Client: The target is an AAA ATPase, or one domain of it: MRNNPCKTELKVARSQRNKLRTMSAKLKEMSCEWDGLSGWLETESEQLAESIDRHLEALEDQIREWSEGTDNREGY

The starting nanobody, numbered sequentially like the target, is: QLQLVESGGGLVQAGGSLRLSCTASGSTNEMGWFRQGPGKEREFVAVIWVNDGSTYYVDSVKGRFTISRDNAKNTLYLQMNSLKSEDTAVYYCAAWVLGRRATRYWGKGTRVTVSS

The two are predicted to dock like this:
């Protein structure tokens, strides 16, 4: 099996995915602390987590492409 | 409309184990568990990312609780070991669907009582 030409990119992307997953989960946890205190701040925490989750979906797609050994063929 | 149906709650002695289940009526991006103890605010417990099974737990349950999912059955599990009286709560299944807008869905909850 050939070496993956995207090895460095994968290492960085997987590390950042782990960090962003942790941040999203912590925002869901933080939202609970506002329950009964501030509906506005509860919603803000949920919306921040949503934004991270959308970025995570895009990052997952990129990780999948790099994992398959697909280098930047679409990115001319 | 996504439906989430929990089961598995009950009475258990401290130090015991219990497994909760939650079946989703459709596809989800993430699923998780929350809980609300008597006189307490709702608390995050754990989340699993459906695509690769990665997990995150609140510190108070690490090493004792395990979240997992059977993708073929759209079913979420929470294995709870070494239960403590402070784990007494109604446990809620949650799911996130990331369509045009992210939507969070809740189950009705299942009661867990840990007797000391």
């Amino acid at each position: 099996m050939r070496n993956n030409p995207c090895k460095t990119e994968l290492k960085v992307a997987r590390s950042q995915r782990n960090k962003l997953r942790t941040m999203s989960a912590k925002l869901k946890e933080m939202s609970c602390e506002w329950d009964g205190l501030s509906g506005w701040l509860e919603t803000e925490s949920e919306q921040l987590a949503e934004s991270i989750d959308r970025h995570l979906e895009a990052l997952e797609d990129q990780i999948r492409e790099w994992s398959e050994g697909t280098d930047n063929r679409e990115g001319y | 409309q996504l439906q989430l149906v929990e089961s598995g709650g009950g009475l258990v002695q401290a130090g015991g184990s219990l497994r909760l289940s939650c079946t989703a009526s459709g596809s989800t991006n993430e699923m998780g568990w929350f809980r609300q103890g008597p006189g307490k605010e709702r608390e995050f417990v754990a989340v699993i990312w459906v695509n690769d099974g990665s997990t995150y737990y609140v510190d108070s349950v690490k090493g004792r609780f395990t979240i997992s999912r059977d993708n073929a059955k759209n079913t979420l599990y929470l294995q709870m070991n070494s239960l403590k009286s402070e784990d007494t709560a109604v446990y809620y299944c949650a799911a996130w669907v990331l369509g045009r807008r992210a939507t969070r869905y809740w189950g009705k909850g299942t009661r867990v009582t840990v007797s000391s």

Consultant: All structures and binding outcomes here are computed, not measured.

Client: The first mutant changes the binder's serine 54 to aspartate and arginine 104 to lysine. Stronger or weaker binding?

Consultant: Stronger, in the prediction, so it becomes the current lead. Asp54 turns a hydrogen bond with target Arg21 into a salt bridge. Lys104 keeps the bridge to target Glu46 but loses the packing. The added charge pair may help, though neither substitution is isolated.

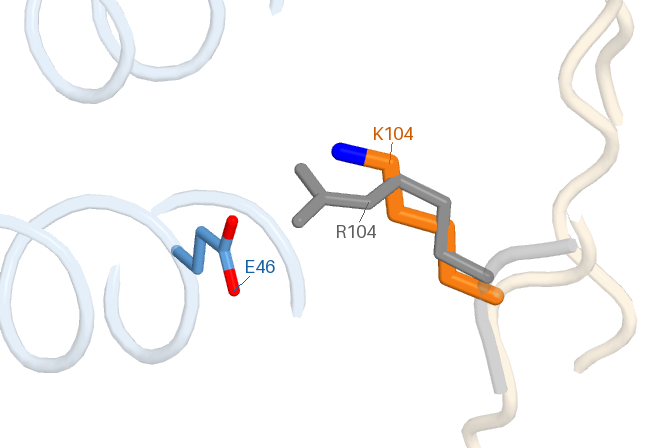
Arginine 104 to lysine beside target Glu46, with the old side chain gray, the new orange and the target blue. In every panel, a dashed line is a polar contact in that particular model; the text goes by what most predictions agree on, which may be fewer bonds.

Client: Is binding lower or higher after tryptophan 49 to asparagine and leucine 98 to glycine?

Consultant: Predicted binding is far lower, with no reliable pose. In the current lead, Trp49 rests against target Arg21, and Leu98 against target Asp53 and Glu57. Shrinking both probably removes too much contact surface.

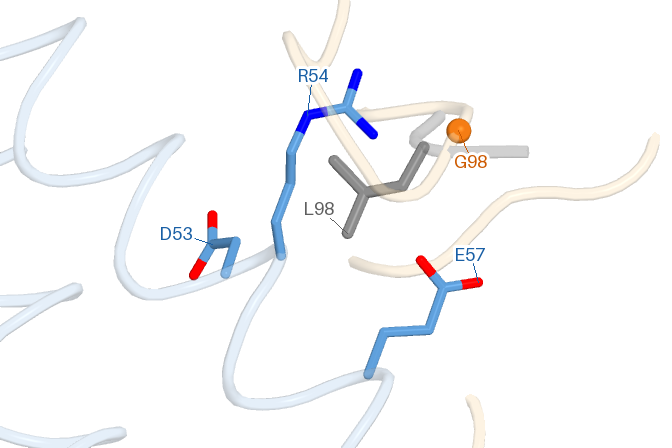
Leucine 98 to glycine, overlaid on the earlier pose near target Asp53, Arg54 and Glu57.

Client: Imagine valine 47 to tyrosine with tryptophan 49 to aspartate. How would affinity compare?

Consultant: Much lower affinity is expected, and the placement is uncertain. Aspartate could pair with target Arg21 but lacks tryptophan's broad face. Val47 only grazes target Ala25, and tyrosine might crowd that spot.

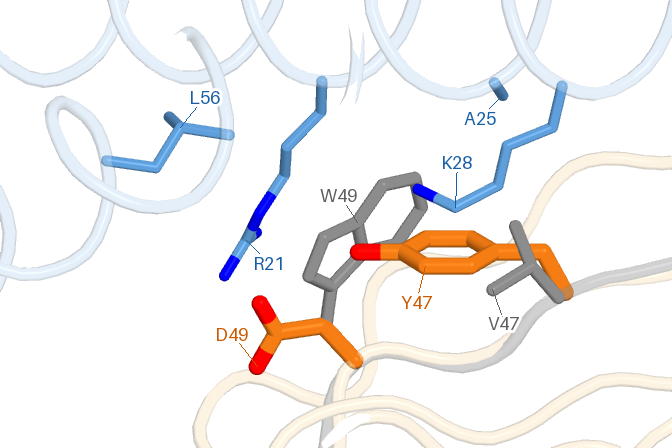
Valine 47 to tyrosine and tryptophan 49 to aspartate, overlaid on the earlier pose near target Arg21, Ala25 and Lys28.

Client: Tryptophan 49 to glutamate and leucine 98 to lysine: stronger or weaker?

Consultant: Far weaker as modelled, without a convincing pose. The charges look complementary to target Arg21 and to target Asp53 and Glu57, but apparently cannot replace the packing of Trp49 and Leu98.

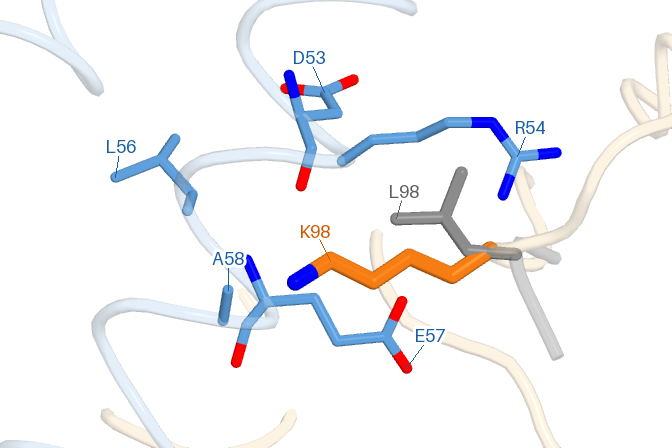
Leucine 98 to lysine, overlaid on the earlier pose near target Asp53, Arg54 and Glu57.

Client: Does binding fall or rise with tyrosine 56 to methionine and tryptophan 96 to glutamine?

Consultant: It is predicted to fall sharply, leaving no dependable pose. Tyr56 lies against target Ala25 and hydrogen bonds to target Lys26, while Trp96 leans on target Lys28. Glutamine may cover that lysine's hydrocarbon stem poorly, but both rings go at once.

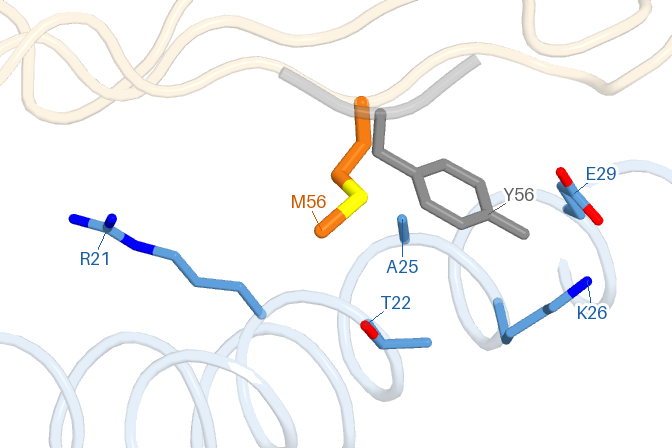
Tyrosine 56 to methionine near target Thr22, Ala25 and Lys26.

Client: Suppose we change tryptophan 49 to isoleucine and aspartate 52 to glutamine. What happens to affinity?

Consultant: Computed affinity is far lower, and the pose is unresolved. The aromatic ring against target Arg21 goes, as does the charge behind Asp52's salt bridges to target Arg17 and Arg21. Either loss could matter.

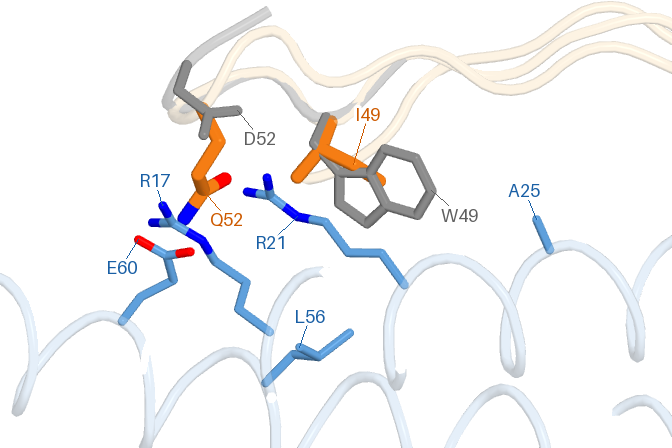
Tryptophan 49 to isoleucine and aspartate 52 to glutamine, overlaid on the earlier pose near target Arg17, Arg21 and Glu60.

Client: Stronger or weaker with glutamate 30 to lysine and leucine 98 to glutamate?

Consultant: Much weaker in the prediction, with no trustworthy placement. Glu30 bridges to target Lys28, although it also sits near target Asp53. Lysine could repel the former, and Glu98 would put an acid where leucine touches target Asp53 and Glu57.

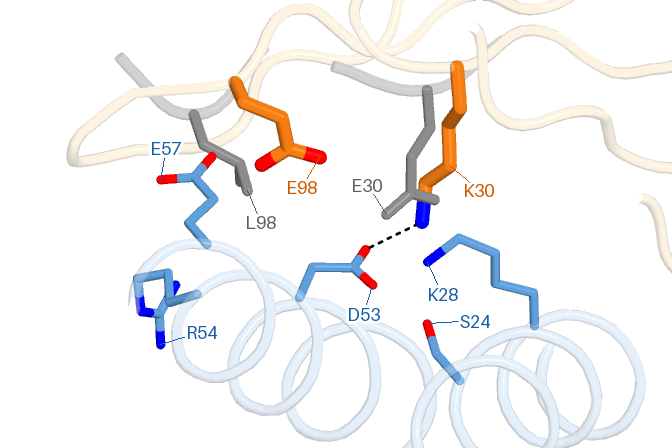
Glutamate 30 to lysine and leucine 98 to glutamate near target Lys28, Asp53 and Glu57.

Client: Is binding lower or higher after glutamate 30 to asparagine and tyrosine 56 to glutamine?

Consultant: Higher, as modelled, and both enter the current lead. Asn30 gives up the bridge to target Lys28 but removes a like charge beside target Asp53, perhaps a worthwhile trade. Gln56 still meets target Ala25, without the hydrogen bond to target Lys26. The binder's Asn29 also gains a hydrogen bond to target Glu57.

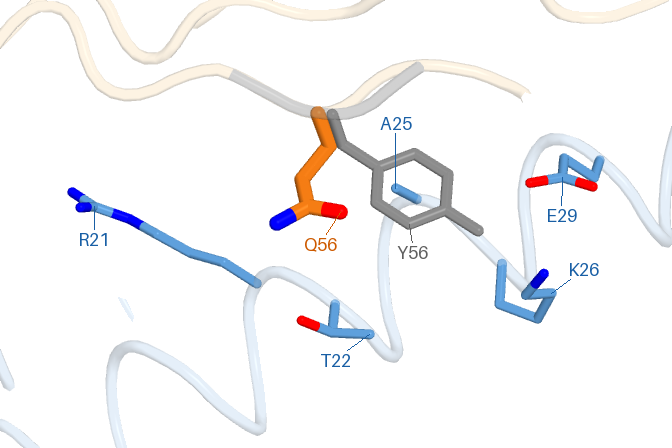
Tyrosine 56 to glutamine near target Thr22, Ala25 and Lys26.

Client: Picture aspartate 52 to arginine, with glutamine 56 back to tyrosine. How does affinity compare?

Consultant: Expected affinity is far lower, and no clear pose emerges. Arg52 would face target Arg21 with a like charge instead of a salt bridge. That seems the likelier cause, since earlier leads accommodate tyrosine against target Ala25.

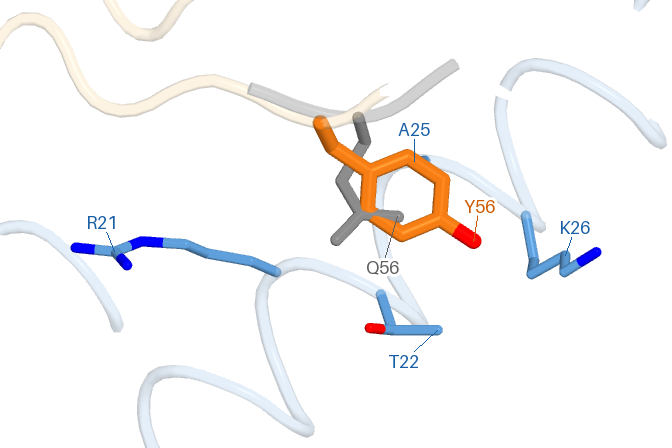
Glutamine 56 to tyrosine near target Arg21, Ala25 and Lys26.

Client: Asparagine 29 to phenylalanine and valine 47 to tryptophan: stronger or weaker?

Consultant: Far weaker, by the prediction. Phe29 loses the hydrogen bond to target Glu57 and finds no lasting partner. Trp47 reaches target Lys28, while the binder's Phe44 leaves target Ala25, so the added bulk may disturb the fit.

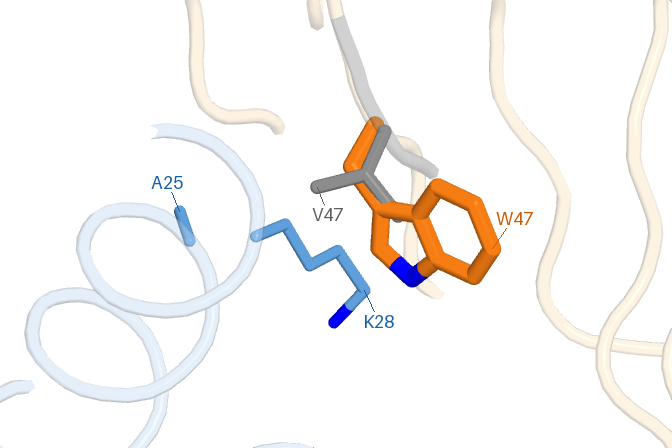
Valine 47 to tryptophan near target Ala25 and Lys28.

Client: Does binding fall or rise with asparagine 51 to arginine and lysine 104 back to arginine?

Consultant: Predicted binding rises, making this mutant the current lead. Asn51 hydrogen bonds to target Arg21 and Glu60; the longer, positive Arg51 instead forms salt bridges with target Glu57 and Asp61 and bonds to the former's backbone. Either residue at 104 pairs with target Glu46, so Arg51 plausibly contributes more, though it is not tested alone.

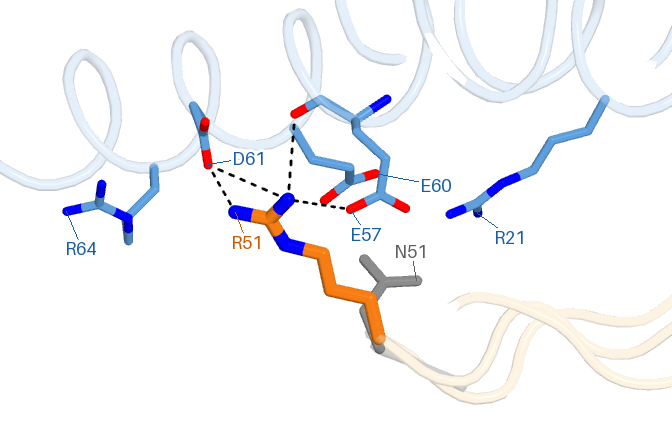
Asparagine 51 to arginine near target Glu57, Glu60 and Asp61.

Client: How would affinity compare with tryptophan 49 to asparagine and tryptophan 96 to tyrosine?

Consultant: It is computed to be much lower, with the placement in doubt. Trp49 touches target Arg21 and hydrogen bonds to target Asp53; Trp96 spans target Lys28 and Glu50 and bonds to target Glu46. Smaller side chains probably cannot do both jobs.

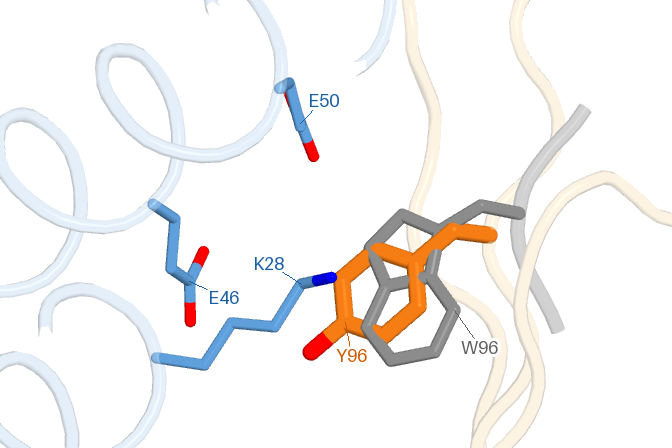
Tryptophan 96 to tyrosine near target Lys28, Glu46 and Glu50.

Client: Stronger or weaker after asparagine 29 to serine and alanine 102 to isoleucine?

Consultant: Weaker, as modelled. Ser29 keeps the hydrogen bond to target Glu57, and Ile102 reaches beyond target Glu50 to target Asp53 and Arg54. However, the binder's Trp49 and Arg51 each lose a hydrogen bond, which may outweigh the new contacts.

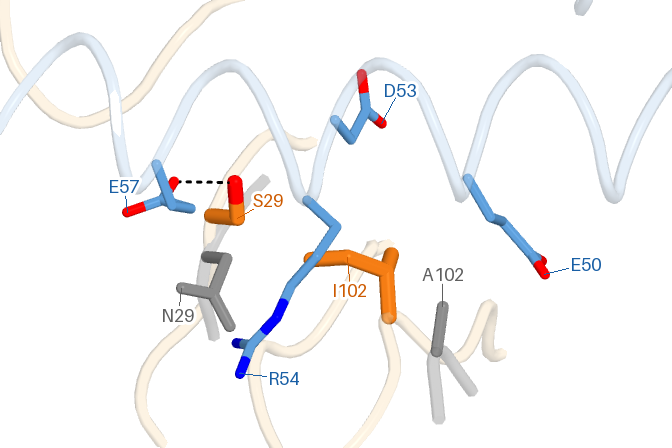
Asparagine 29 to serine and alanine 102 to isoleucine near target Glu50, Asp53, Arg54 and Glu57.

Client: Is binding lower or higher with aspartate 54 to glycine and arginine 100 to glutamine?

Consultant: Neither; predicted binding is essentially the same, and the current lead stays. Either residue at 100 only brushes target Arg54. Gly54 drops the salt bridge to target Arg21, suggesting that it is dispensable here or offset by new contacts elsewhere.

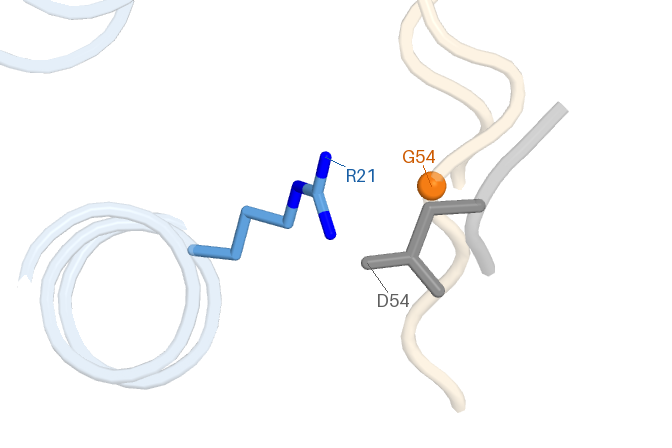
Aspartate 54 to glycine beside target Arg21.

Client: Imagine aspartate 54 to isoleucine with arginine 104 to lysine. What of its affinity?

Consultant: Far lower affinity is expected. Ile54 touches target Arg21 without a salt bridge, and Lys104 keeps its bridge to target Glu46 but not its packing. The contacts hardly explain so large a drop, given that glycine and lysine are tolerated in other mutants.

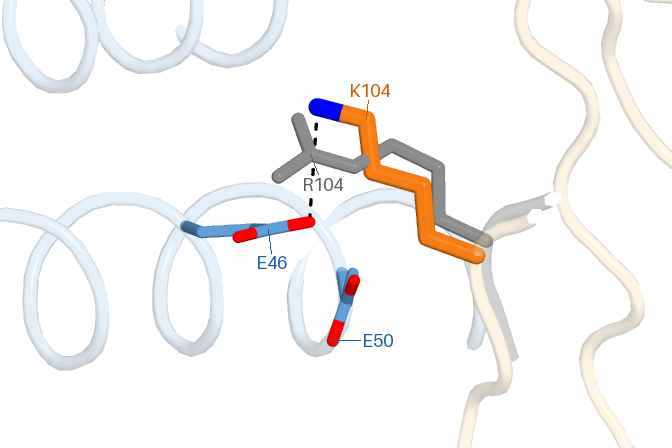
Arginine 104 to lysine near target Glu46 and Glu50.

Client: Aspartate 54 to serine and tryptophan 96 to tyrosine: stronger or weaker?

Consultant: Much weaker in the prediction. Ser54 trades the bridge to target Arg21 for a hydrogen bond. Tyr96 keeps target Lys28 but loses target Glu46 and Glu50. Since position 54 can manage without its charge, losing tryptophan is the likelier cause.

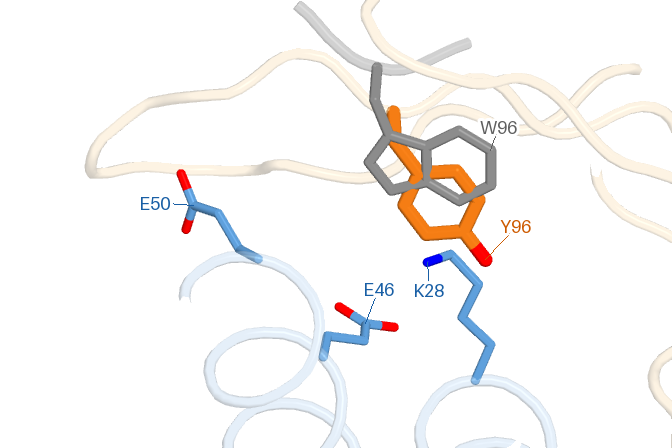
Tryptophan 96 to tyrosine beside target Lys28, Glu46 and Glu50.

Client: Which design is best overall?

Consultant: The current lead, predicted to bind far better than the start. It carries glutamate 30 to asparagine, asparagine 51 to arginine, serine 54 to aspartate and tyrosine 56 to glutamine, with Arg104 restored.

Its sequence is: QLQLVESGGGLVQAGGSLRLSCTASGSTNNMGWFRQGPGKEREFVAVIWVRDGDTQYVDSVKGRFTISRDNAKNTLYLQMNSLKSEDTAVYYCAAWVLGRRATRYWGKGTRVTVSS

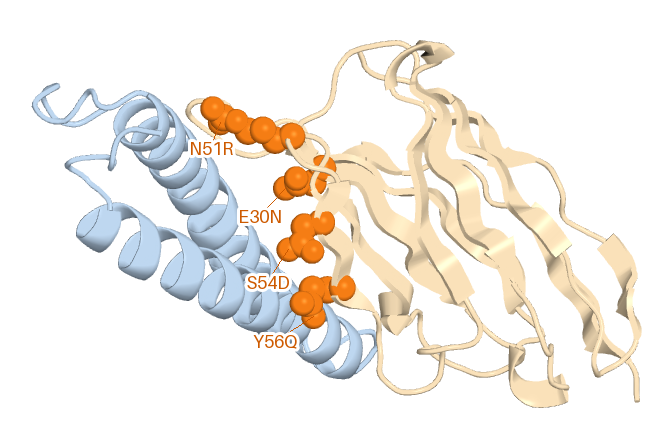
The final complex, with the target pale blue, the binder pale orange and the substituted side chains as orange spheres.

Client: What does this target want from a binder?

Consultant: The predictions favor broad aromatic side chains, with Trp49 on target Arg21 and Trp96 across target Lys28 and Glu50, plus nonpolar Leu98 against target Asp53 and Arg54. Around them, they favor matched charges: Asp52 and, less critically, Asp54 toward target Arg21, Arg51 toward target Glu57 and Asp61, and Arg104 toward target Glu46. Neutral polar residues suit binder positions 29, 30 and 56.

They disfavor replacing either tryptophan or Leu98, even with a seemingly complementary charge, making binder positions 30 or 52 positive, and adding bulk at 29, 47, 54 or 102. Because every mutant pairs two substitutions, each of these preferences remains an inference.